Designing an antibody Fv against a SUEL-type lectin domain

The target is a SUEL-type lectin domain-containing protein from Brassicaceae.

Target sequence: MTRISCDKPKYVITKITFAEYGNPTGTCGDFRHGNCSAPATLRLVKKNCLGKPKCVLLVTDEMFGPSHCKGAPMLAVQATCTIA

Starting antibody Fv, numbered sequentially along each chain: VH: EVQLVQSGAEVKKPGESLRISCKGSGYIFTYAIISWVRQMPGKGLEWMGRIIPADSVTNYSPSFQGHVTLSADKSISTAYLQWSSLKASDTAIYYCARGYVVFDGNLFSWGQGTLVTVSS VL: DIQMTQSPSSLSASVGDRVTITCRASQSIRDDLNWYQQKPGKAPKLLIYAADILKSGVPSRFSGRLSGTDFTLTISSLQPEDFATYYCQQAYSTPYTFGQGTKVEIK

The predicted pose of the binder on its target:
């Protein structure tokens, strides 16, 4: 389970700047896509998180569809919060 | 592997109480939503309501509000559907189904169904 | 309550046929539309959620599409194991209503 939340009152998530369920690399602010991923990831993160002060994502194939990775897939998400 | 195992078939008379169960495995029960769906003989699917086991928050379809009660016991990963007074029109198959909090209403995994027969 | 109207109520088709089932919502539900398959004597099984996303393990011959409040499920080449009843269900607002179902029979 991964949680995304805004730090300040009345702020909501307004943009998803990176999303991959697969084998992403890097750290917050410098994520890079790997070579396997679930293609609907960005759409699903937007659907569940945009306009909300926080959202919860389950890091599973059931939530995101198959990643087609050899190893266990990981989730990386980067988002922008602005005042509502 | 996600599994939902329901309690066995029941034969009851009108006015009797009944509680049927849905035991989950293969996922963390408290992160789920458990929904109940009725299917009357030869008919389609009807959404009855759902419970969020983490905080026991429920939502009922208006058609079932006041007639059934949903509950959960986190310690044994089990959700319950309960009637205080059965009617003959309650004869149906009852399914439990699991979703995620973020996809309220999506029924990703289903139990095998519990046949409830209510007759004089 | 949001009403979901499926058509047709039943159909017969041959193996290899392209089959299309439609579902209309009585109001906007965005893309919050699911498709389920139910075989006789079995629990329903989720095929598609969010209008067009296949659940893991569902064959690629199944697809979903949305246009406004009209949603379609397509089976591109019908197989013998696709004999079943199909239900749409909106997941936009409670109660999360189902369509009345479409029975698909193989000739």
């Amino acid at each position: 389970m991964t949680r995304i939340s805004c730090d300040k009152p009345k702020y909501v998530i307004t943009k998803i700047t990176f999303a991959e369920y697969g084998n992403p690399t890097g750290t917050c602010g410098d994520f890079r896509h790997g070579n396997c991923s679930a293609p609907a990831t960005l759409r699903l993160v937007k659907k569940n998180c945009l306009g909300k002060p926080k959202c919860v994502l389950l890091v599973t194939d059931e939530m995101f569809g198959p990643s087609h990775c050899k190893g266990a897939p990981m989730l990386a998400v980067q988002a922008t919060c602005t005042i509502a | 592997e996600v599994q939902l195992v329901q309690s066995g078939a029941e034969v009851k008379k009108p006015g009797e109480s009944l509680r049927i169960s849905c035991k989950g495995s293969g996922y963390i029960f408290t992160y789920a939503i458990i929904s109940w769906v009725r299917q009357m003989p030869g008919k389609g699917l009807e959404w009855m309501g759902r419970i969020i086991p983490a905080d026991s928050v429920t939502n009922y379809s208006p058609s079932f509000q006041g007639h059934v009660t949903l509950s959960a016991d986190k310690s044994i990963s089990t959700a319950y559907l309960q009637w205080s007074s059965l009617k003959a029109s309650d004869t149906a198959i009852y399914y439990c189904a699991r979703g995620y909090v973020v996809f309220d209403g999506n029924l990703f995994s289903w139990g095998q169904g519990t046949l409830v027969t209510v007759s004089s | 309550d949001i009403q979901m109207t499926q058509s047709p109520s039943s159909l017969s088709a041959s193996v290899g046929d392209r089959v299309t089932i439609t579902c209309r919502a009585s109001q906007s539900i965005r893309d919050d539309l699911n498709w389920y398959q139910q075989k006789p004597g079995k629990a329903p099984k989720l095929l598609i959620y969010a209008a067009d996303i296949l659940k893991s393990g569902v064959p690629s011959r199944f697809s979903g599409r949305l246009s406004g409040t009209d949603f379609t499920l397509t089976i591109s080449s019908l197989q013998p194991e696709d004999f079943a009843t199909y239900y749409c269900q909106q997941a936009y607002s409670t109660p999360y209503t189902f369509g009345q179902g479409t029975k698909v029979e193989i000739k």

All structures and outcomes here are computed, so better and poorer refer to predictions and not to measured affinities.

Problem 1. Binder residues carry H: (heavy chain) or L: (light chain), and target residues have no prefix. H:Y31 in CDR-H1 rests against M1, and H:F108 in CDR-H3 against E62. What does H:Y31F + H:F108L do to the starting design?

Solution. The pair is predicted to be neutral, so the starting design remains the parent, the best design so far on which each step builds. H:F31 still meets M1, suggesting that the hydroxyl is dispensable. H:L108 only grazes E62, and other CDR-H3 residues lose some packing at no evident net cost.

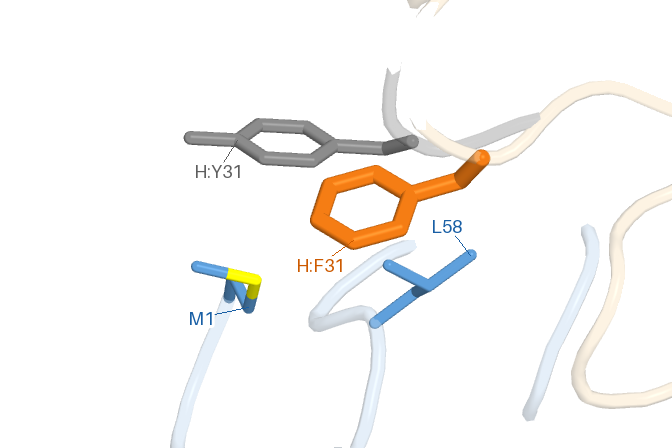
H:Y31F is shown near M1 and L58, with the old side chain gray, the new one orange and target residues blue. These views use one predicted model apiece and draw its polar contacts as dashes; the text counts only contacts that most of the models share.

Problem 2. H:F108 lies against E62, while L:D52 in CDR-L2 forms a salt bridge with R43. How does H:F108S + L:D52W compare with the parent?

Solution. It is a far poorer predicted binder, with no reliable placement on the target. Tryptophan cannot supply the negative charge that pairs with R43, which is a plausible cause, although the serine may contribute.

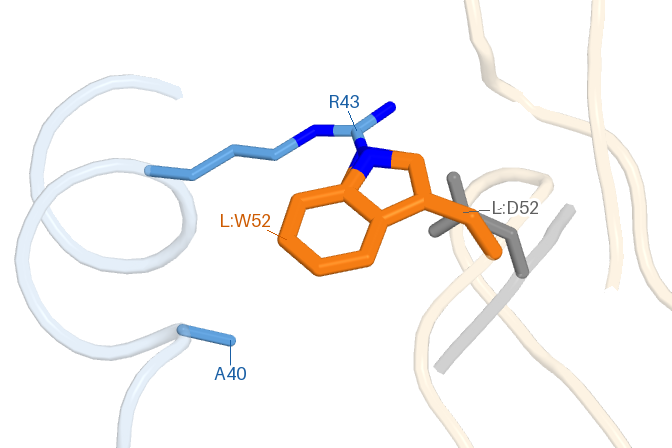
L:D52W is shown beside target residues A40 and R43.

Problem 3. H:Y31 touches M1, and H:F103 in CDR-H3 sits against L44, N48 and M63. What follows from H:Y31R + H:F103H?

Solution. This step is predicted to be deleterious, and the complex is too uncertain to assign contacts. Histidine probably suits the nonpolar L44 and M63 less well than phenylalanine does, but its effect cannot be separated from that of the new arginine.

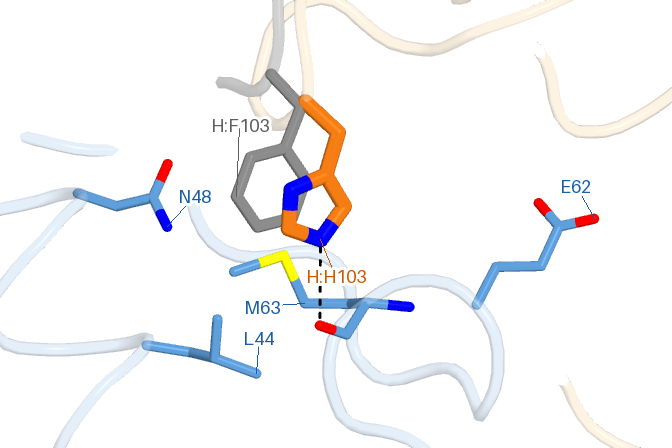
H:F103H appears with target residues L44, N48, E62 and M63.

Problem 4. L:D32 in CDR-L1 makes a salt bridge with K47, and L:A50 in CDR-L2 has a backbone hydrogen bond to R43. How does L:D32N + L:A50F fare?

Solution. The result is a better predicted binder and becomes the parent. L:N32 hardly reaches K47, but L:F50 keeps the backbone bond and lays its ring against L44 and K47. Covering this helical surface, perhaps including the lysine's hydrocarbon stem, may outweigh the lost salt bridge, though neither substitution is tested alone. Elsewhere L:S56 gains contact with D61, while H:V102 parts from V56 and L:I53 from R43.

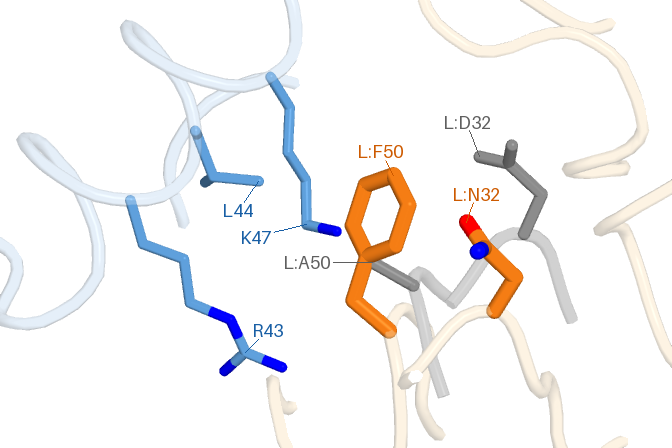
L:D32N + L:A50F is shown with target residues R43, L44 and K47.

Problem 5. H:F108 contacts E62, and L:D31 in CDR-L1 forms salt bridges with both R43 and K47. What is the effect of H:F108A + L:D31E?

Solution. The substitutions are predicted to be deleterious. L:E31 pairs with R43 alone, H:A108 scarcely meets E62, and the contacts of H:Y100 with M63 and L:S56 with D61 disappear. Keeping the charge may not be enough at L:31, since the shorter aspartate seems better placed to reach both basic residues.

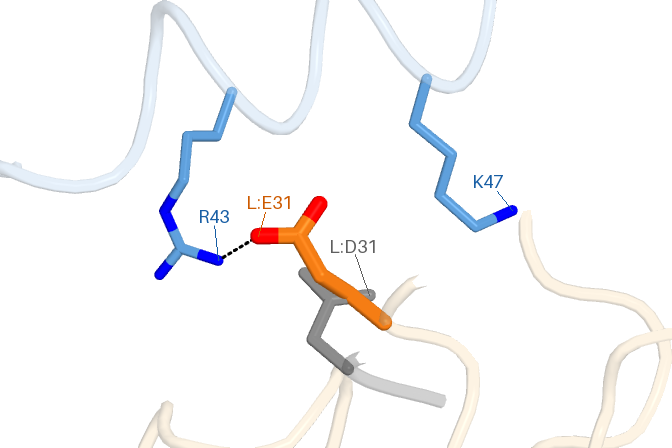
L:D31E is drawn alongside target residues R43 and K47.

Problem 6. In CDR-H3, H:Y100 lies against L58, E62 and M63 and hydrogen bonds to E62, while H:F103 touches L44 and M63. What happens with H:Y100F + H:F103N?

Solution. A much poorer predicted binder results, without a dependable bound structure. The step removes a hydrogen-bonding hydroxyl and swaps a large nonpolar ring for a small amide. Lost cover over L44 and M63 would agree with step 3, but either substitution could matter.

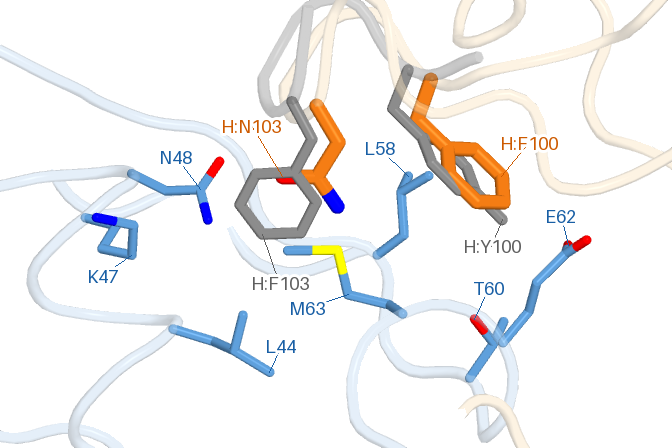
H:Y100F + H:F103N appears among target residues including L44, L58, E62 and M63.

Problem 7. In CDR-L2, L:F50 covers L44 and K47 and bonds through its backbone to R43, and L:S56 touches D61. How does L:F50R + L:S56G turn out?

Solution. It is predicted to be strongly deleterious, and no trustworthy binding arrangement emerges. Arginine would bring positive charge close to R43 and K47, so repulsion may compound the loss of the ring. Glycine could also loosen the loop.

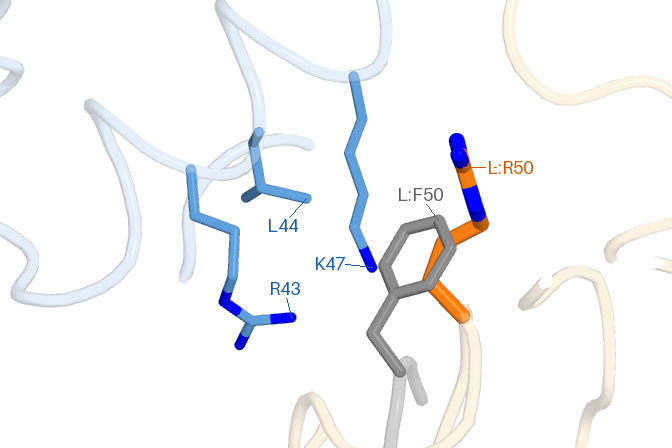
L:F50R is shown near target residues R43, L44 and K47.

Problem 8. H:V102 in CDR-H3 rests on N48, and its neighbor H:F103 on L44 and M63. What does H:V102L + H:F103Q do?

Solution. This variant is a poorer predicted binder. H:L102 still meets N48, but H:Q103 only brushes L44, N48 and M63. H:Y100 also loses M63, although H:S109 gains a hydrogen bond to E62. A polar side chain at H:103 again appears unable to replace the ring's packing.

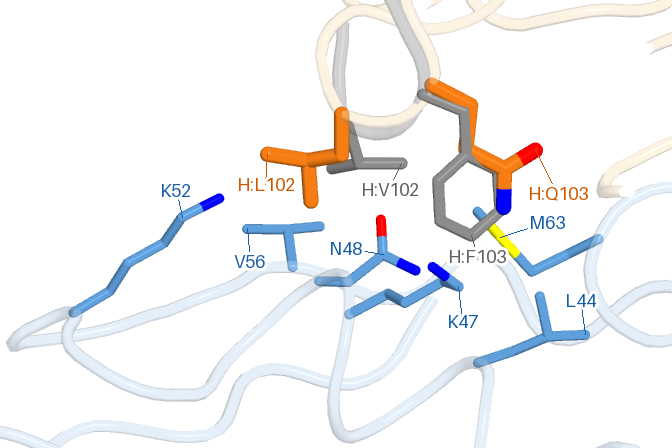
H:V102L + H:F103Q is drawn with target residues including L44, N48, V56 and M63.

Problem 9. L:D52 pairs with the charge of R43, and L:S56 sits against D61. What is expected of L:D52H + L:S56R?

Solution. The pair is predicted to be highly deleterious, leaving the antibody's position unresolved. As in step 2, an acidic partner of R43 is removed. That shared loss suggests the salt bridge matters, though the bulky arginine offers another explanation.

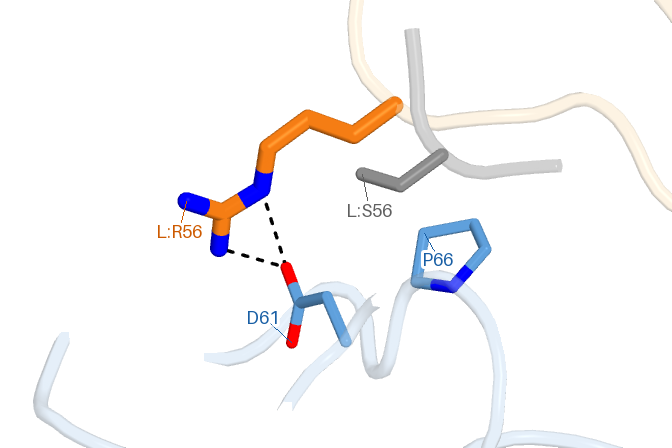
L:S56R appears beside target residues D61 and P66.

Problem 10. H:V101 in CDR-H3 has no consistent target contact, H:F108 touches E62, and the L:F50 ring covers L44 and K47. How does H:V101L + H:F108Q + L:F50A compare with the parent?

Solution. It is a poorer predicted binder. H:L101 remains unengaged and H:Q108 still meets E62, while L:A50 retains only the backbone bond to R43. New hydrogen bonds join L:N32 to K47 and L:Y49 to the G65 backbone, but H:Y100 loses M63 and L:S56 loses D61. The missing ring at L:50 is a likely cause, hinting that it mattered in step 4.

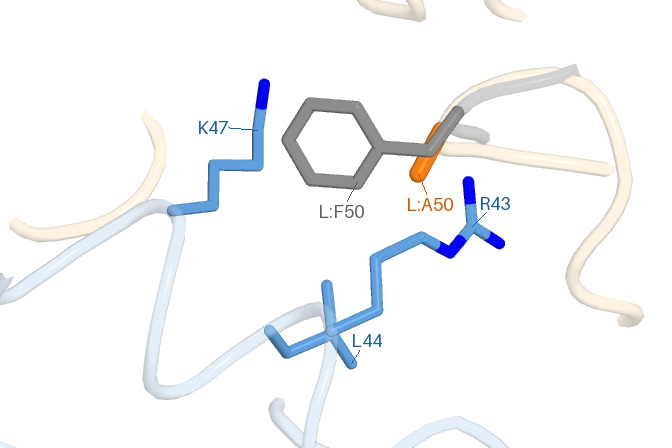
L:F50A is shown against target residues R43, L44 and K47.

Problem 11. H:R98 in CDR-H3 forms a salt bridge with E62, which H:F108 also touches, and L:F50 lies over L44 and K47. What comes of H:R98H + H:F108Q + L:F50Q?

Solution. The combination is predicted to be severely deleterious and yields no credible complex. Histidine is shorter than arginine and mostly uncharged, so the design probably gives up the E62 salt bridge along with the aromatic packing at L:50.

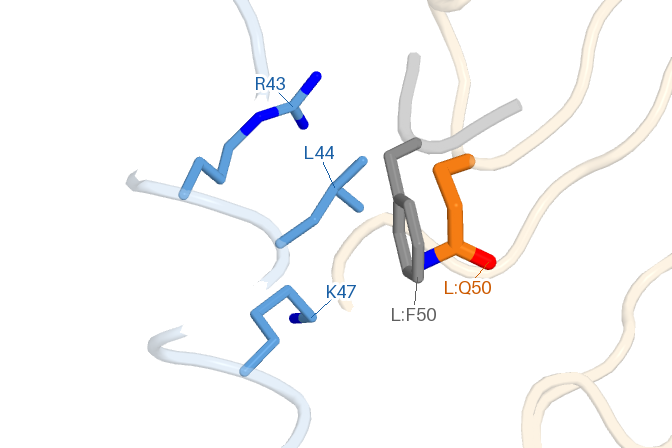
L:F50Q is drawn with target residues R43, L44 and K47.

Problem 12. H:Y31 contacts M1, H:F108 contacts E62, and the framework residue L:Y49 hydrogen bonds to the backbone of E62 and M63. How does H:Y31M + H:F108Q + L:Y49E fare?

Solution. Together they are predicted to be beneficial, and all three pass into the new parent. H:M31 now lies against V56 and L58, whereas H:Q108 only skims E62 and L:E49 has no lasting contact. L:K55 gains a hydrogen bond to the E62 backbone, L:I53 regains R43, and L:S56 leaves D61. The flexible methionine's nonpolar packing or the altered light-chain contacts could account for the gain.

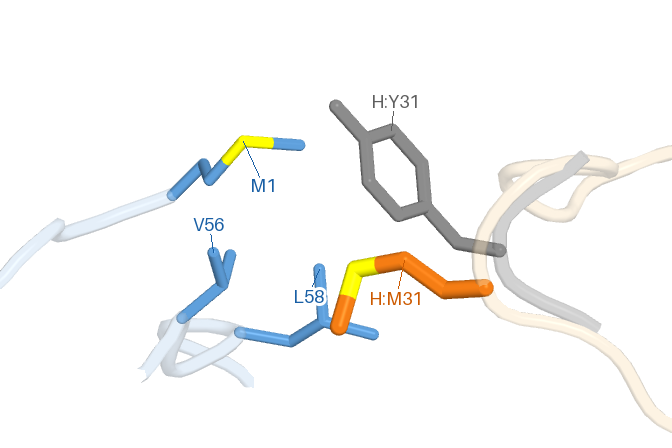
H:Y31M appears with target residues M1, V56 and L58.

Problem 13. H:Y100 touches L58, E62 and M63 and hydrogen bonds to E62, L:D31 bridges R43 and K47, and L:F50 covers L44 and K47. What is the effect of H:Y100M + L:D31Q + L:F50Y?

Solution. The design is a far poorer predicted binder, and its contacts cannot be read with confidence. Removing the charge at L:31 plausibly weakens the hold on R43 and K47, but the methionine or the added hydroxyl at L:50 could also be responsible.

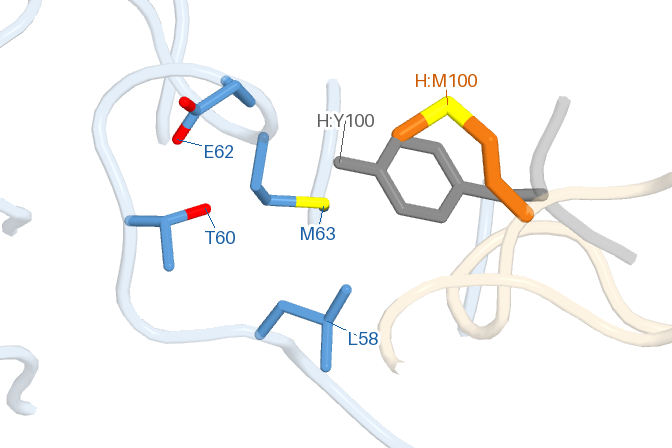
H:Y100M is shown near target residues L58, T60, E62 and M63.

Problem 14. H:V102 rests against N48, while L:E49 makes no regular contact with the target. What happens with H:V102T + L:E49Y?

Solution. This step is predicted to be deleterious. H:T102 adds a hydrogen bond to N48, L:Y49 touches L44 and bonds to the M63 backbone, and L:S56 returns to D61, while L:K55 loses its bond to E62. These contacts do not readily explain the outcome. One possibility is that taking threonine's hydroxyl out of water costs more than its new bond repays.

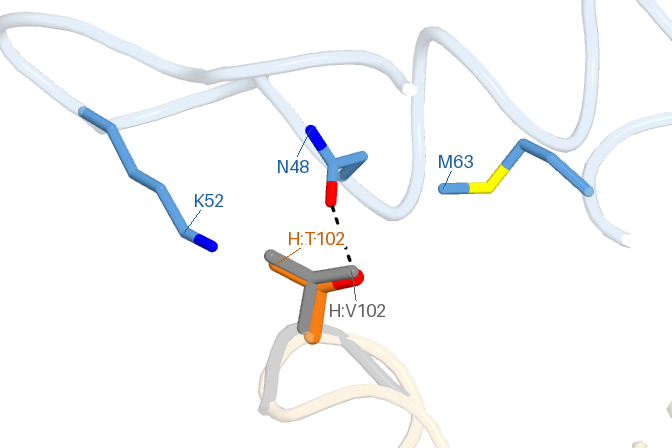
H:V102T is drawn beside target residues N48, K52 and M63.

Problem 15. H:M31 lies against V56 and L58, and H:Y100 meets L58, E62 and M63, with a hydrogen bond to E62. What does H:M31E + H:Y100L do?

Solution. It gives a better predicted binder, which becomes the parent. H:E31 touches M1 and L58, and H:L100 keeps the tyrosine's packing partners without the hydrogen bond. H:V102 shifts from N48 to V56, L58 and M63. The smaller leucine may let CDR-H3 settle onto this nonpolar patch, although the glutamate may share the credit.

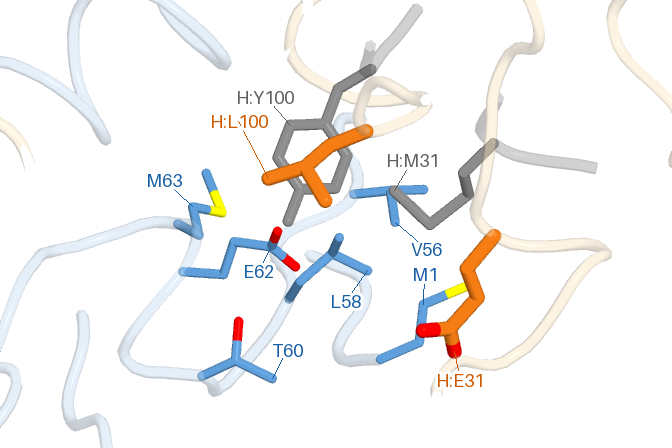
H:M31E + H:Y100L appears among target residues including M1, V56, L58, E62 and M63.

Problem 16. H:L100 contacts L58, E62 and M63, and L:I53 in CDR-L2 sits against A40, R43 and L44. How does H:L100I + L:I53V turn out?

Solution. These conservative substitutions are predicted to be strongly deleterious. H:I100 keeps the same partners, but L:V53 retains only a glancing contact with R43, and H:F103 loses L44. Valine seems too short to fill the space against the helix, though altered branching at H:100 could also disturb CDR-H3.

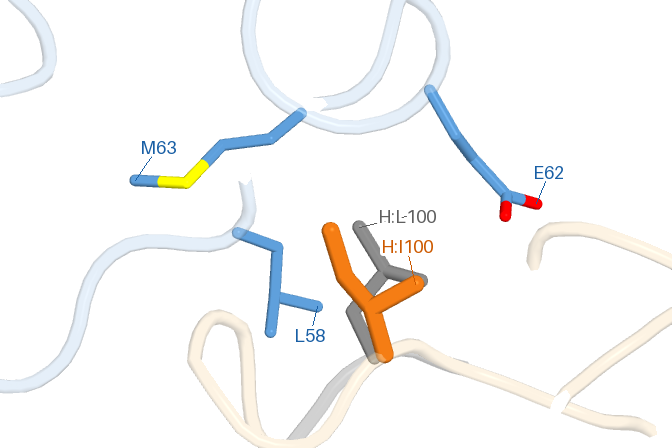
H:L100I is shown with target residues L58, E62 and M63.

The best design overall comes from step 15 and carries H:Y31E + H:Y100L + H:F108Q + L:D32N + L:Y49E + L:A50F, accumulated through steps 4, 12 and 15. It is a far better predicted binder than the starting design, and its interface is modelled with moderate confidence.

Final sequence: VH: EVQLVQSGAEVKKPGESLRISCKGSGYIFTEAIISWVRQMPGKGLEWMGRIIPADSVTNYSPSFQGHVTLSADKSISTAYLQWSSLKASDTAIYYCARGLVVFDGNLQSWGQGTLVTVSS VL: DIQMTQSPSSLSASVGDRVTITCRASQSIRDNLNWYQQKPGKAPKLLIEFADILKSGVPSRFSGRLSGTDFTLTISSLQPEDFATYYCQQAYSTPYTFGQGTKVEIK

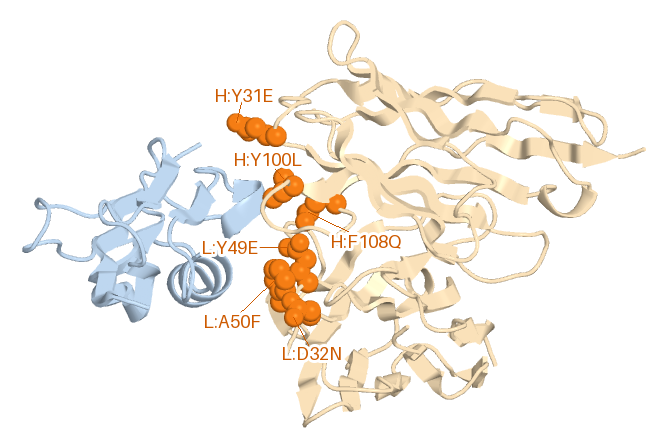
The whole final complex shows the target in pale blue and the binder in pale orange, with side chains that differ from the start as orange spheres.

Along the target helix bearing R43, L44 and K47, the predictions favor acidic residues beside close nonpolar packing. Aspartates at L:31 and L:52 supply the salt bridges, phenylalanine at L:50 covers L44 and K47, and isoleucine at L:53 fits against A40, R43 and L44. In the final model, L:N32 adds a hydrogen bond to K47.

Across L44, V56, L58 and M63, they favor a hydrophobic CDR-H3, with leucine at H:100, valine at H:102 and phenylalanine at H:103. E62 takes a positive partner in H:R98 and a hydrogen bond to its backbone from L:K55. H:31 accepts varied side chains, and neither H:108 nor L:49 needs to stay aromatic.

The predictions disfavor polar replacements at H:102 or H:103, loss of the charges at H:98, L:31 or L:52, replacement of L:F50, a longer acid at L:31 and a shorter side chain at L:53. Because every step combines substitutions, each of these preferences remains an inference.